Client: The target is a carboxypeptidase regulatory-like domain-containing protein from Planctomycetia.

Target sequence: MTLVGVRDKVGLGPILLVALLLGCSGDTGPQRYRVSGTVTHQGTPVPIGTIQFTPDASQGNSGPPAFSDIKDGKYDTDVTGKGFIGGPHIVAVDAFSGQNIDPDLLPSGKPLLLGYQKAFDLPKNQDVTLDLELTAK

Starting binder: DDLEDFAKFQIRNIMPAIKYYIYLKRKGKSKEDKEEAKEVFKLIIKKMPDFIKNYIDLVIFYAKQ

Predicted starting complex, target first:
Amino acid sequence: MTLVGVRDKVGLGPILLVALLLGCSGDTGPQRYRVSGTVTHQGTPVPIGTIQFTPDASQGNSGPPAFSDIKDGKYDTDVTGKGFIGGPHIVAVDAFSGQNIDPDLLPSGKPLLLGYQKAFDLPKNQDVTLDLELTAK
Amino acid sequence: DDLEDFAKFQIRNIMPAIKYYIYLKRKGKSKEDKEEAKEVFKLIIKKMPDFIKNYIDLVIFYAKQ
């Protein structure tokens, strides 16, 4: 088992929303949108894990993180988490096997991949489906 | 509320890594296990300040609403 390095190739989801187009239609602050999808590792659904979307401050973005649990290769910020506000984000995933032979120390099983990160540019005014295939690169 | 939900999520995110580190230290004997323990420890010590920063950013975000 190896931890994910920072050696990621150039981002593969070029959602080019260059302009800071803010949807100012919310009543009580910026509206958060749902992100959902699948997470696979080596082609297999990730049994248990976590996914977090942090606004990328290095690209001028700020705001609340979005997050969700991953179960049976699926995640949905509306079910076990909080939605996103859009713009450039860093996605972080920790993935576990769910094959727990040590309930005290391995509650989610041995890790499949820890510390996966990838940059994404999320839309500002709509829900999105985002499927991830975790790589060790 | 959002602050509490975020804090609960962060515990669910980091605790398995902490427990895995302990598992490796107690039961891991190979060179590969020792190398993985070092990498898991690096991840844990990165997650702590990241959580604090993200939590403070969230507090500031809601203070401006």

Consultant: Every structure and outcome here reflects a computational prediction of the interface rather than a laboratory measurement.

Client: What do F9I, R12H and Y23M, in the binder's first helix, do as a first step?

Consultant: They are predicted to weaken binding, so the starting design remains the template, the best design so far. Binder Phe9 lies against target Thr50, Gln52, Phe67 and Ser68, whereas Ile9 meets Pro65 in a shifted pose. His12 trades a salt bridge to target Asp69 for contact with Thr50, Ile51 and Gln52, and Met23 loses target Lys110. No single substitution can be blamed.

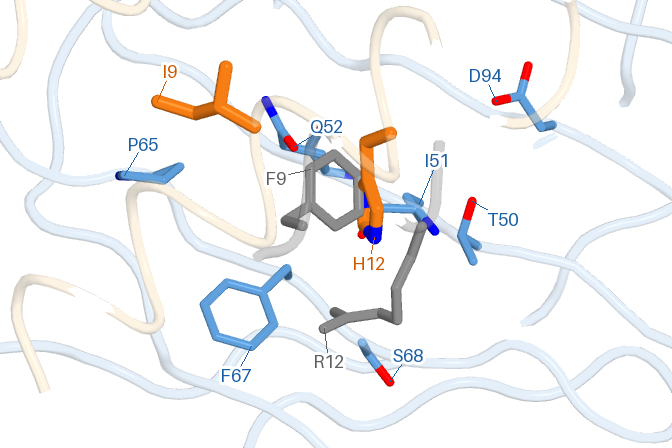
F9I and R12H near target Thr50, Gln52, Pro65 and Phe67, with the old binder laid onto the new pose, old side chains gray, new ones orange and target residues blue. Here and below, any dashes link polar atoms that lie close in one sampled model; only those that persist from model to model count as bonds in the text.

Client: What about N54Q and F61W, in the second helix?

Consultant: This pair scores above the template, and both are carried forward. Binder Asn54 only grazes target Gln52 and Thr54; the longer Gln54 hydrogen-bonds to the former and rests against the latter. Trp61 keeps phenylalanine's contacts with target Pro30, Gly63 and Pro64, and its larger ring also reaches Ile85. Extra reach may help at either position.

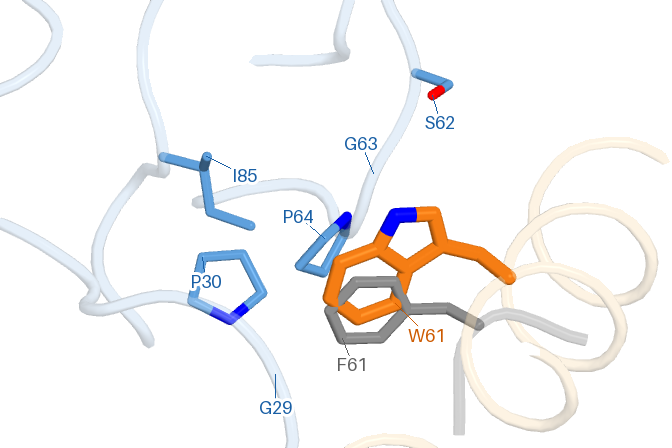
F61W beside target Pro30, Gly63, Pro64 and Ile85.

Client: How do F9M and K46Y fare?

Consultant: The variant is expected to be a much weaker binder. Met9 retains target Gln52 and Phe67 but loses Thr50 and Ser68, and binder Asn13 loses its hydrogen bonds to target Thr50 and Asp94. Lys46 hardly reaches target Gln117 and Tyr46 has no steady partner, so the missing ring at position 9 is the likelier cause.

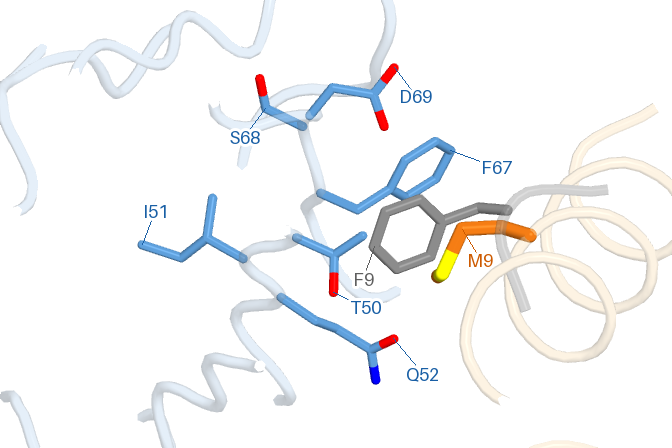
F9M with target Thr50, Gln52, Phe67 and Ser68.

Client: And F9Y with I22L and Y23K?

Consultant: That combination underperforms badly in silico. Tyr9 hydrogen-bonds to the backbone of target Ile51 and Ser68 but leaves Gln52. Along a target loop, binder Leu22 loses Leu105, while Lys23 keeps only Leu106 from tyrosine's contacts with Asp102, Leu105, Leu106 and Lys110. New hydrogen bonds evidently need not make up for lost packing.

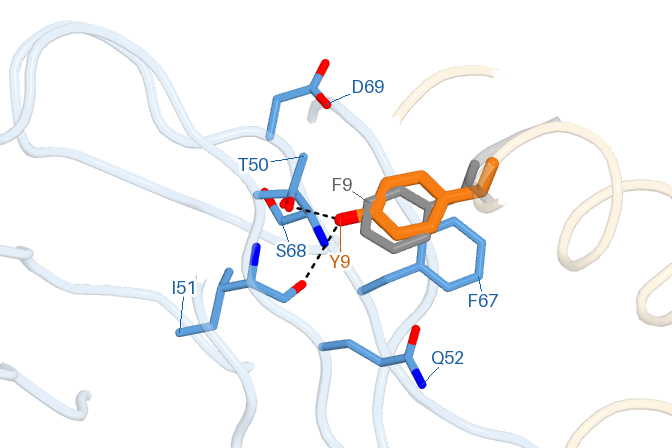
F9Y with target Thr50, Ile51, Phe67 and Ser68.

Client: What comes of Y23W and W61T?

Consultant: The result is inferior by the score. Trp23 touches the same target residues as tyrosine, but the small Thr61 gives up target Pro30, Gly63, Pro64 and Ile85 altogether. Uncovering that largely nonpolar patch probably explains the decline.

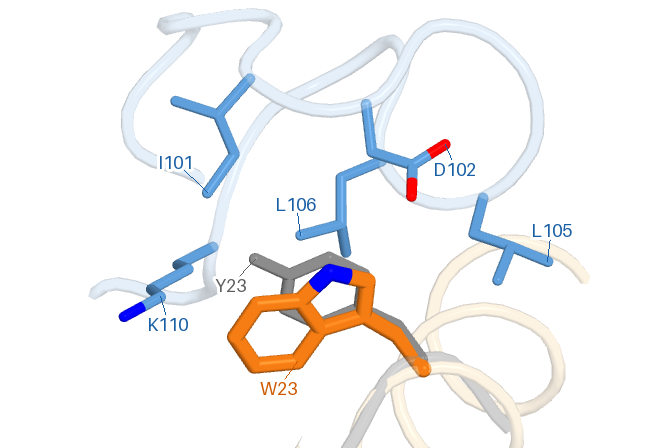
Y23W among target Asp102, Leu105, Leu106 and Lys110.

Client: Suppose the step is F9L and R12A.

Consultant: It scores below the template. Leu9, like methionine, holds target Gln52 and Phe67 without Thr50 or Ser68, and Ala12 cannot form the salt bridge to target Asp69. The effects are entangled, but hydrophobicity alone seems a poor replacement for a flat ring at position 9.

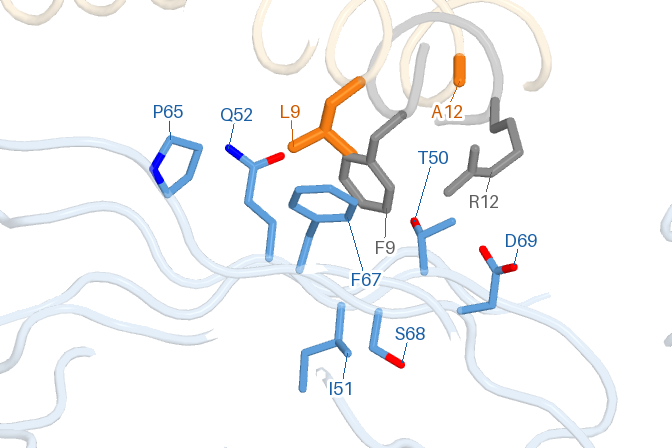
F9L and R12A near target Thr50, Gln52, Phe67 and Asp69.

Client: What happens with A17Q and K47R?

Consultant: Predicted binding is about the same, so neither is kept. Where Ala17 just brushes target Phe96, Gln17 hydrogen-bonds to target Asp94 and touches Leu114. Arg47 preserves lysine's positive charge and its salt bridge to Asp94. The added contacts bring no clear benefit.

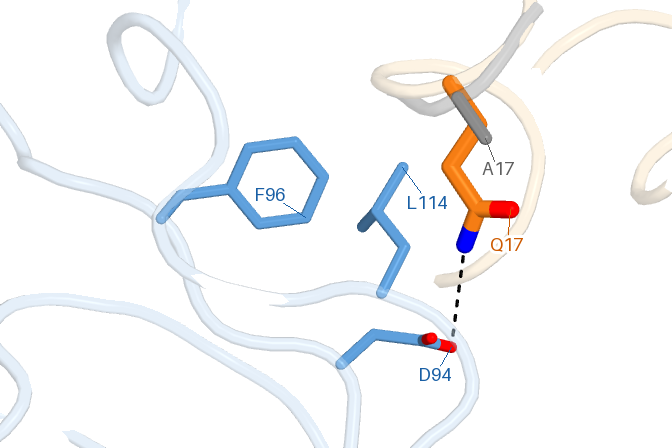
A17Q with target Asp94, Phe96 and Leu114.

Client: And Y23R, K46L and K47R together?

Consultant: They score roughly level with the template, which stays. Arg23 still lies along target Leu105 and Leu106, plausibly using its hydrocarbon stem, though it loses Asp102 and Lys110. Leu46 makes no lasting contact, and Arg47 again pairs with target Asp94. An aromatic ring appears optional at position 23.

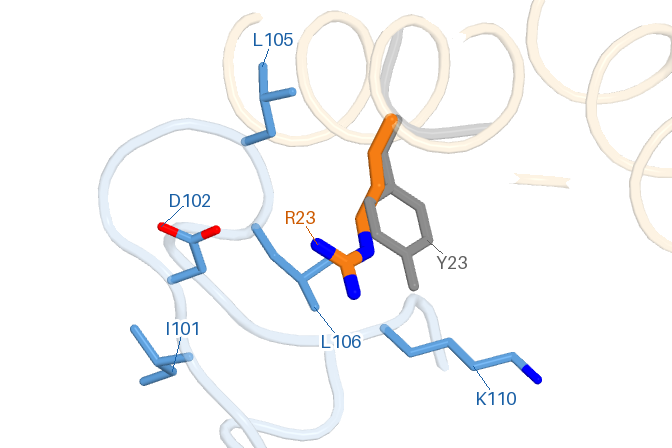
Y23R beside target Asp102, Leu105, Leu106 and Lys110.

Client: What if Y23R comes with R12E?

Consultant: There is little change in silico, and the template is retained. Glu12 loses the salt bridge to target Asp69. Arg23 now forms one with target Asp102, while binder Lys27 loses its own to that residue. Tolerance of a charge reversal suggests that Arg12 is dispensable, although compensation is possible.

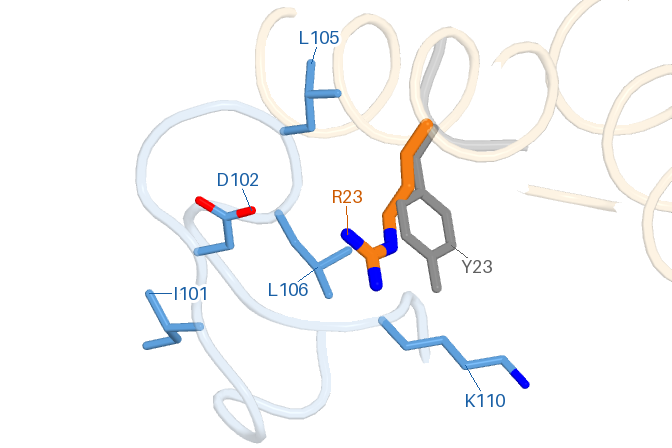
Y23R with target Ile101, Asp102, Leu105 and Leu106.

Client: How about Y20H, R26L and Q54E?

Consultant: These are predicted to weaken binding. His20 keeps target Leu106 and Pro111, and position 26 stays at the fringe of target Leu105. Glu54 preserves the hydrogen bond to target Gln52 but loses Thr54, and binder Tyr23 slips away from target Lys110. These modest changes do not single out a cause.

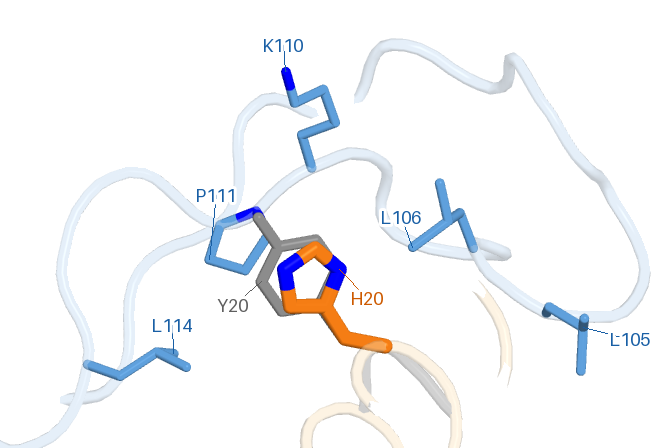
Y20H near target Leu106, Lys110 and Pro111.

Client: What is the effect of K46D and Q54R?

Consultant: The design underperforms the template in silico. Arg54 only skims target Gln52 and Thr54, without glutamine's hydrogen bond, while Asp46 has no steady partner. Binder Trp61 gains a hydrogen bond to target Ser62, but binder Phe6 loses target Phe67. Arginine may be too long for the polar site that glutamine fits.

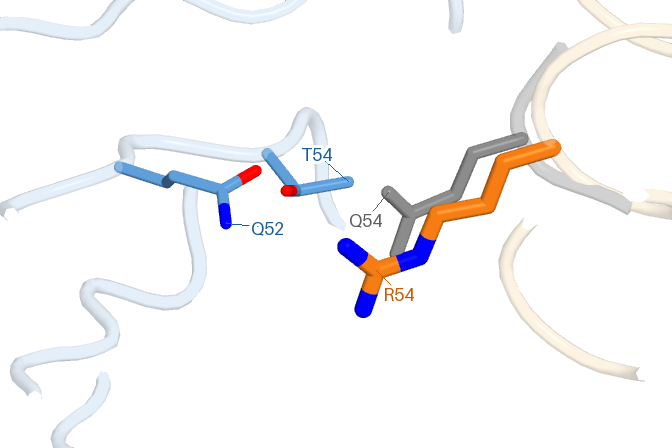
Q54R beside target Gln52 and Thr54.

Client: And Q54Y with Q65I?

Consultant: That step scores far below the template. Tyr54 leans against target Thr54 and Pro65 but gives up the hydrogen bond to Gln52. At the binder's tip, Ile65 is only loosely near target Thr28, Gly29 and Pro30, little more engaged than glutamine. The lost bond may contribute, but the contacts do not explain so large a drop.

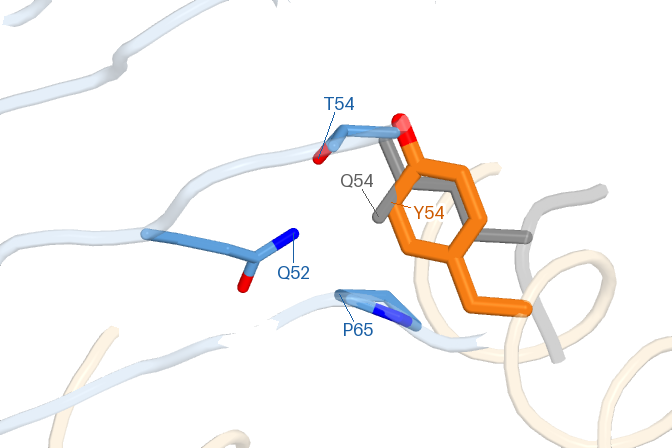
Q54Y with target Gln52, Thr54 and Pro65.

Client: What do K47M and W61F give?

Consultant: A weaker binder is expected. Methionine resembles lysine in length but lacks its charge, so the salt bridge to target Asp94 disappears. Returning to Phe61 keeps target Pro30, Gly63 and Pro64 and adds Ser62, but forfeits Ile85. Either loss could matter.

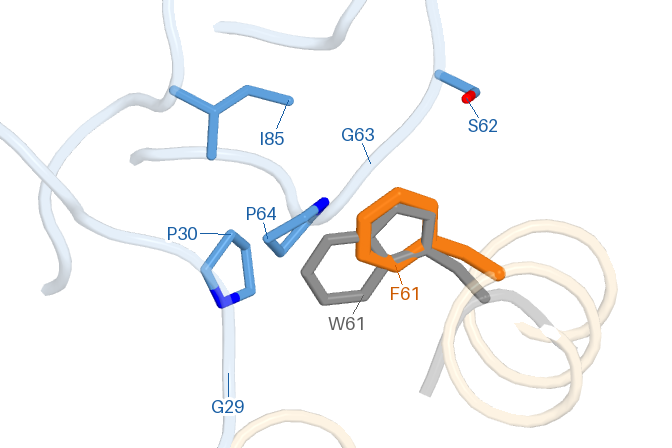
W61F near target Pro30, Ser62, Pro64 and Ile85.

Client: How does I11M with K47Q compare?

Consultant: By the score, it is inferior. Binder position 11 has no steady target contact before or after. The neutral Gln47 scarcely engages target Asp94, and binder Asn13 loses its hydrogen bond to that residue too. This points toward the charge at position 47, though Met11 could affect the binder's own fold.

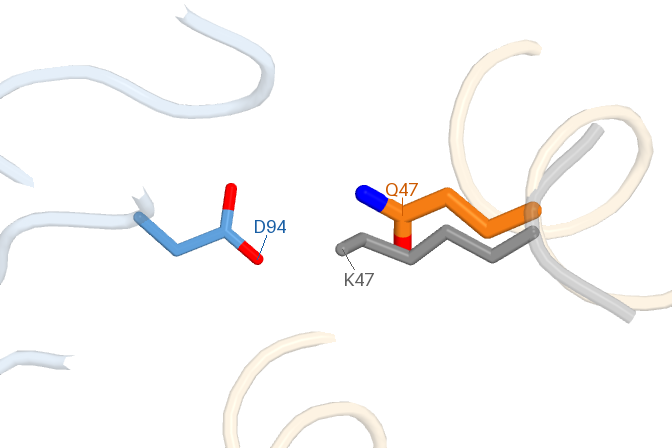
K47Q beside target Asp94.

Client: What about R12H and K47T?

Consultant: Binding is predicted to weaken. His12 replaces the salt bridge to target Asp69 with a hydrogen bond, and the short Thr47 no longer reaches target Asp94. Since even glutamate is tolerated at position 12 in an earlier step, K47T is the stronger suspect.

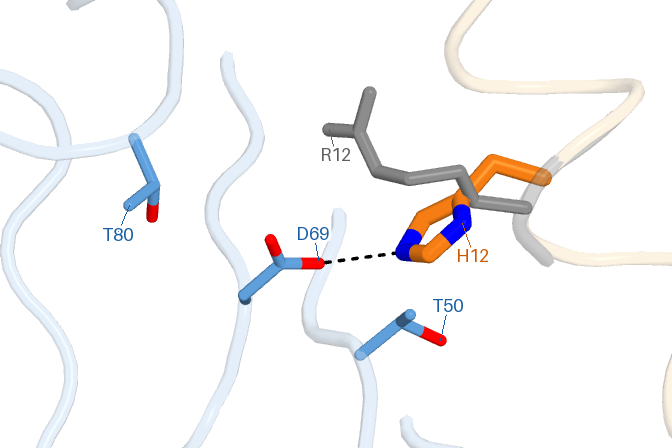
R12H with target Thr50, Asp69 and Thr80.

Client: And D1S with L58Q?

Consultant: This variant outperforms the template in silico and replaces it, adding both substitutions to N54Q and F61W. Neither Asp1 nor Ser1 steadily touches the target. Gln58 rests against target Pro64 and Pro65 just as leucine does, and binder Tyr62 gains contact with Pro64. A subtle adjustment of the second helix is possible, but the contacts leave the gain largely unexplained.

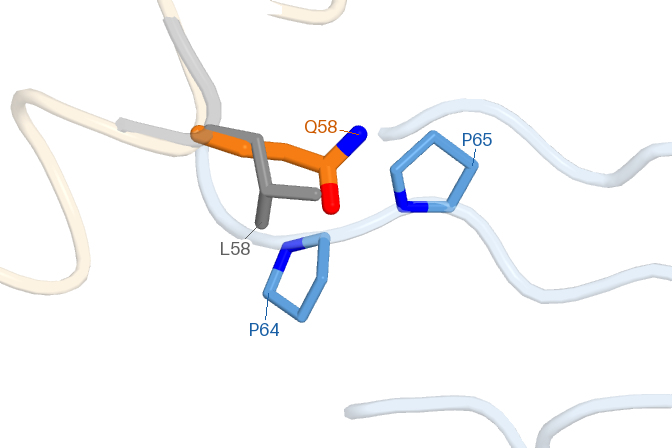
L58Q beside target Pro64 and Pro65.

Client: What follows from F9T and W61V?

Consultant: They are predicted to weaken binding greatly. Thr9 retains only target Phe67, and Val61 loses the whole target patch around Pro30, Pro64 and Ile85. The binder shifts, and its Asp2 loses a salt bridge to target Arg32. Together, the two aromatic side chains probably help hold the helices in place.

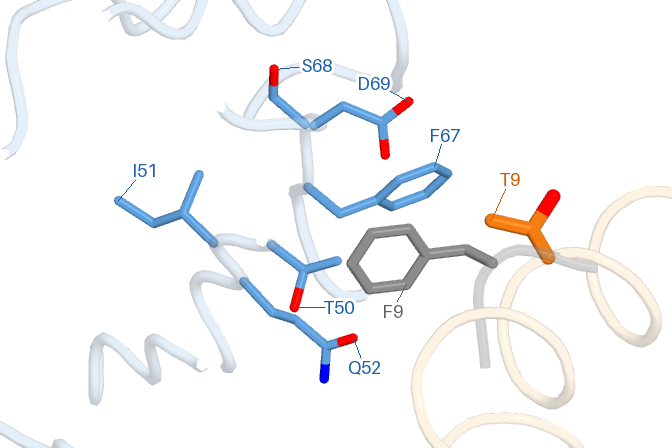
F9T with target Thr50, Gln52, Phe67 and Ser68.

Client: How do P16R, A17L and K47R fare?

Consultant: The design is superior by the score and becomes the template. Arg16 keeps proline's contact with target Phe96, Leu17 reaches target Leu114 where alanine does not, and Arg47 maintains the salt bridge to target Asp94. Binder Tyr23 gains target Ile101, although Phe9 loses target Gln52 and Asn13 loses its hydrogen bonds to target Thr50 and Asp94. Added nonpolar contact and removing a proline from the helix may both help, but neither is isolated.

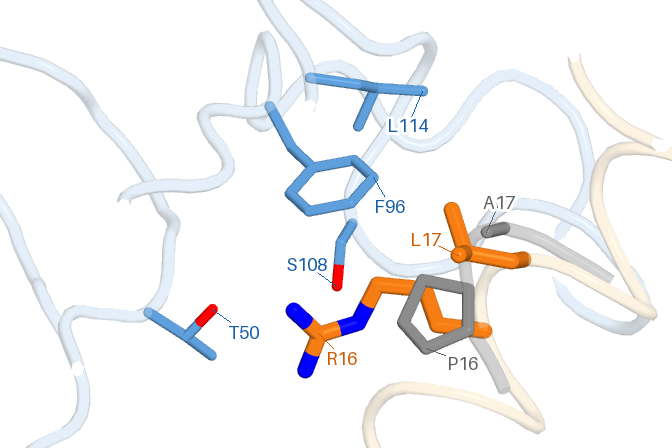
P16R and A17L near target Phe96 and Leu114.

Client: Which design is best overall?

Consultant: That one, carrying D1S, P16R, A17L, K47R, N54Q, L58Q and F61W. It scores far above the start, and its interface is predicted with confidence.

Final binder: SDLEDFAKFQIRNIMRLIKYYIYLKRKGKSKEDKEEAKEVFKLIIKRMPDFIKQYIDQVIWYAKQ

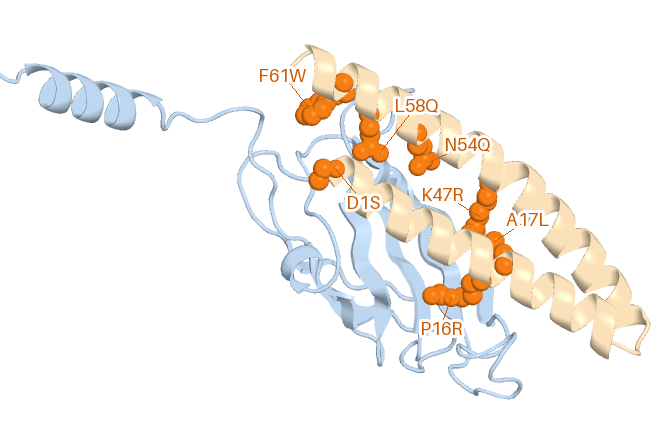
The whole final complex, with the target pale blue, the binder pale orange and side chains that differ from the start as orange spheres.

Client: So what does this target want from a binder?

Consultant: The predictions favor phenylalanine at binder position 9, against the target strands bearing Thr50 and Phe67, and tryptophan at 61, over target Pro30, Pro64 and Ile85. They also favor lysine or arginine at 47, facing target Asp94, and glutamine at 54, hydrogen-bonding to target Gln52. Binder Tyr20, Ile22 and Tyr23 cover the target loop around Leu105 and Leu106, with arginine tolerated at 23. Binder Arg16, Leu17 and Gln58 belong to favorable combinations, while the charge at 12 looks negotiable.

Because the substitutions come in groups, each preference is an inference. With that caution, the predictions argue against replacing Phe9, even with tyrosine, shrinking Trp61, neutralizing position 47, or putting a charged or bulky side chain at 54.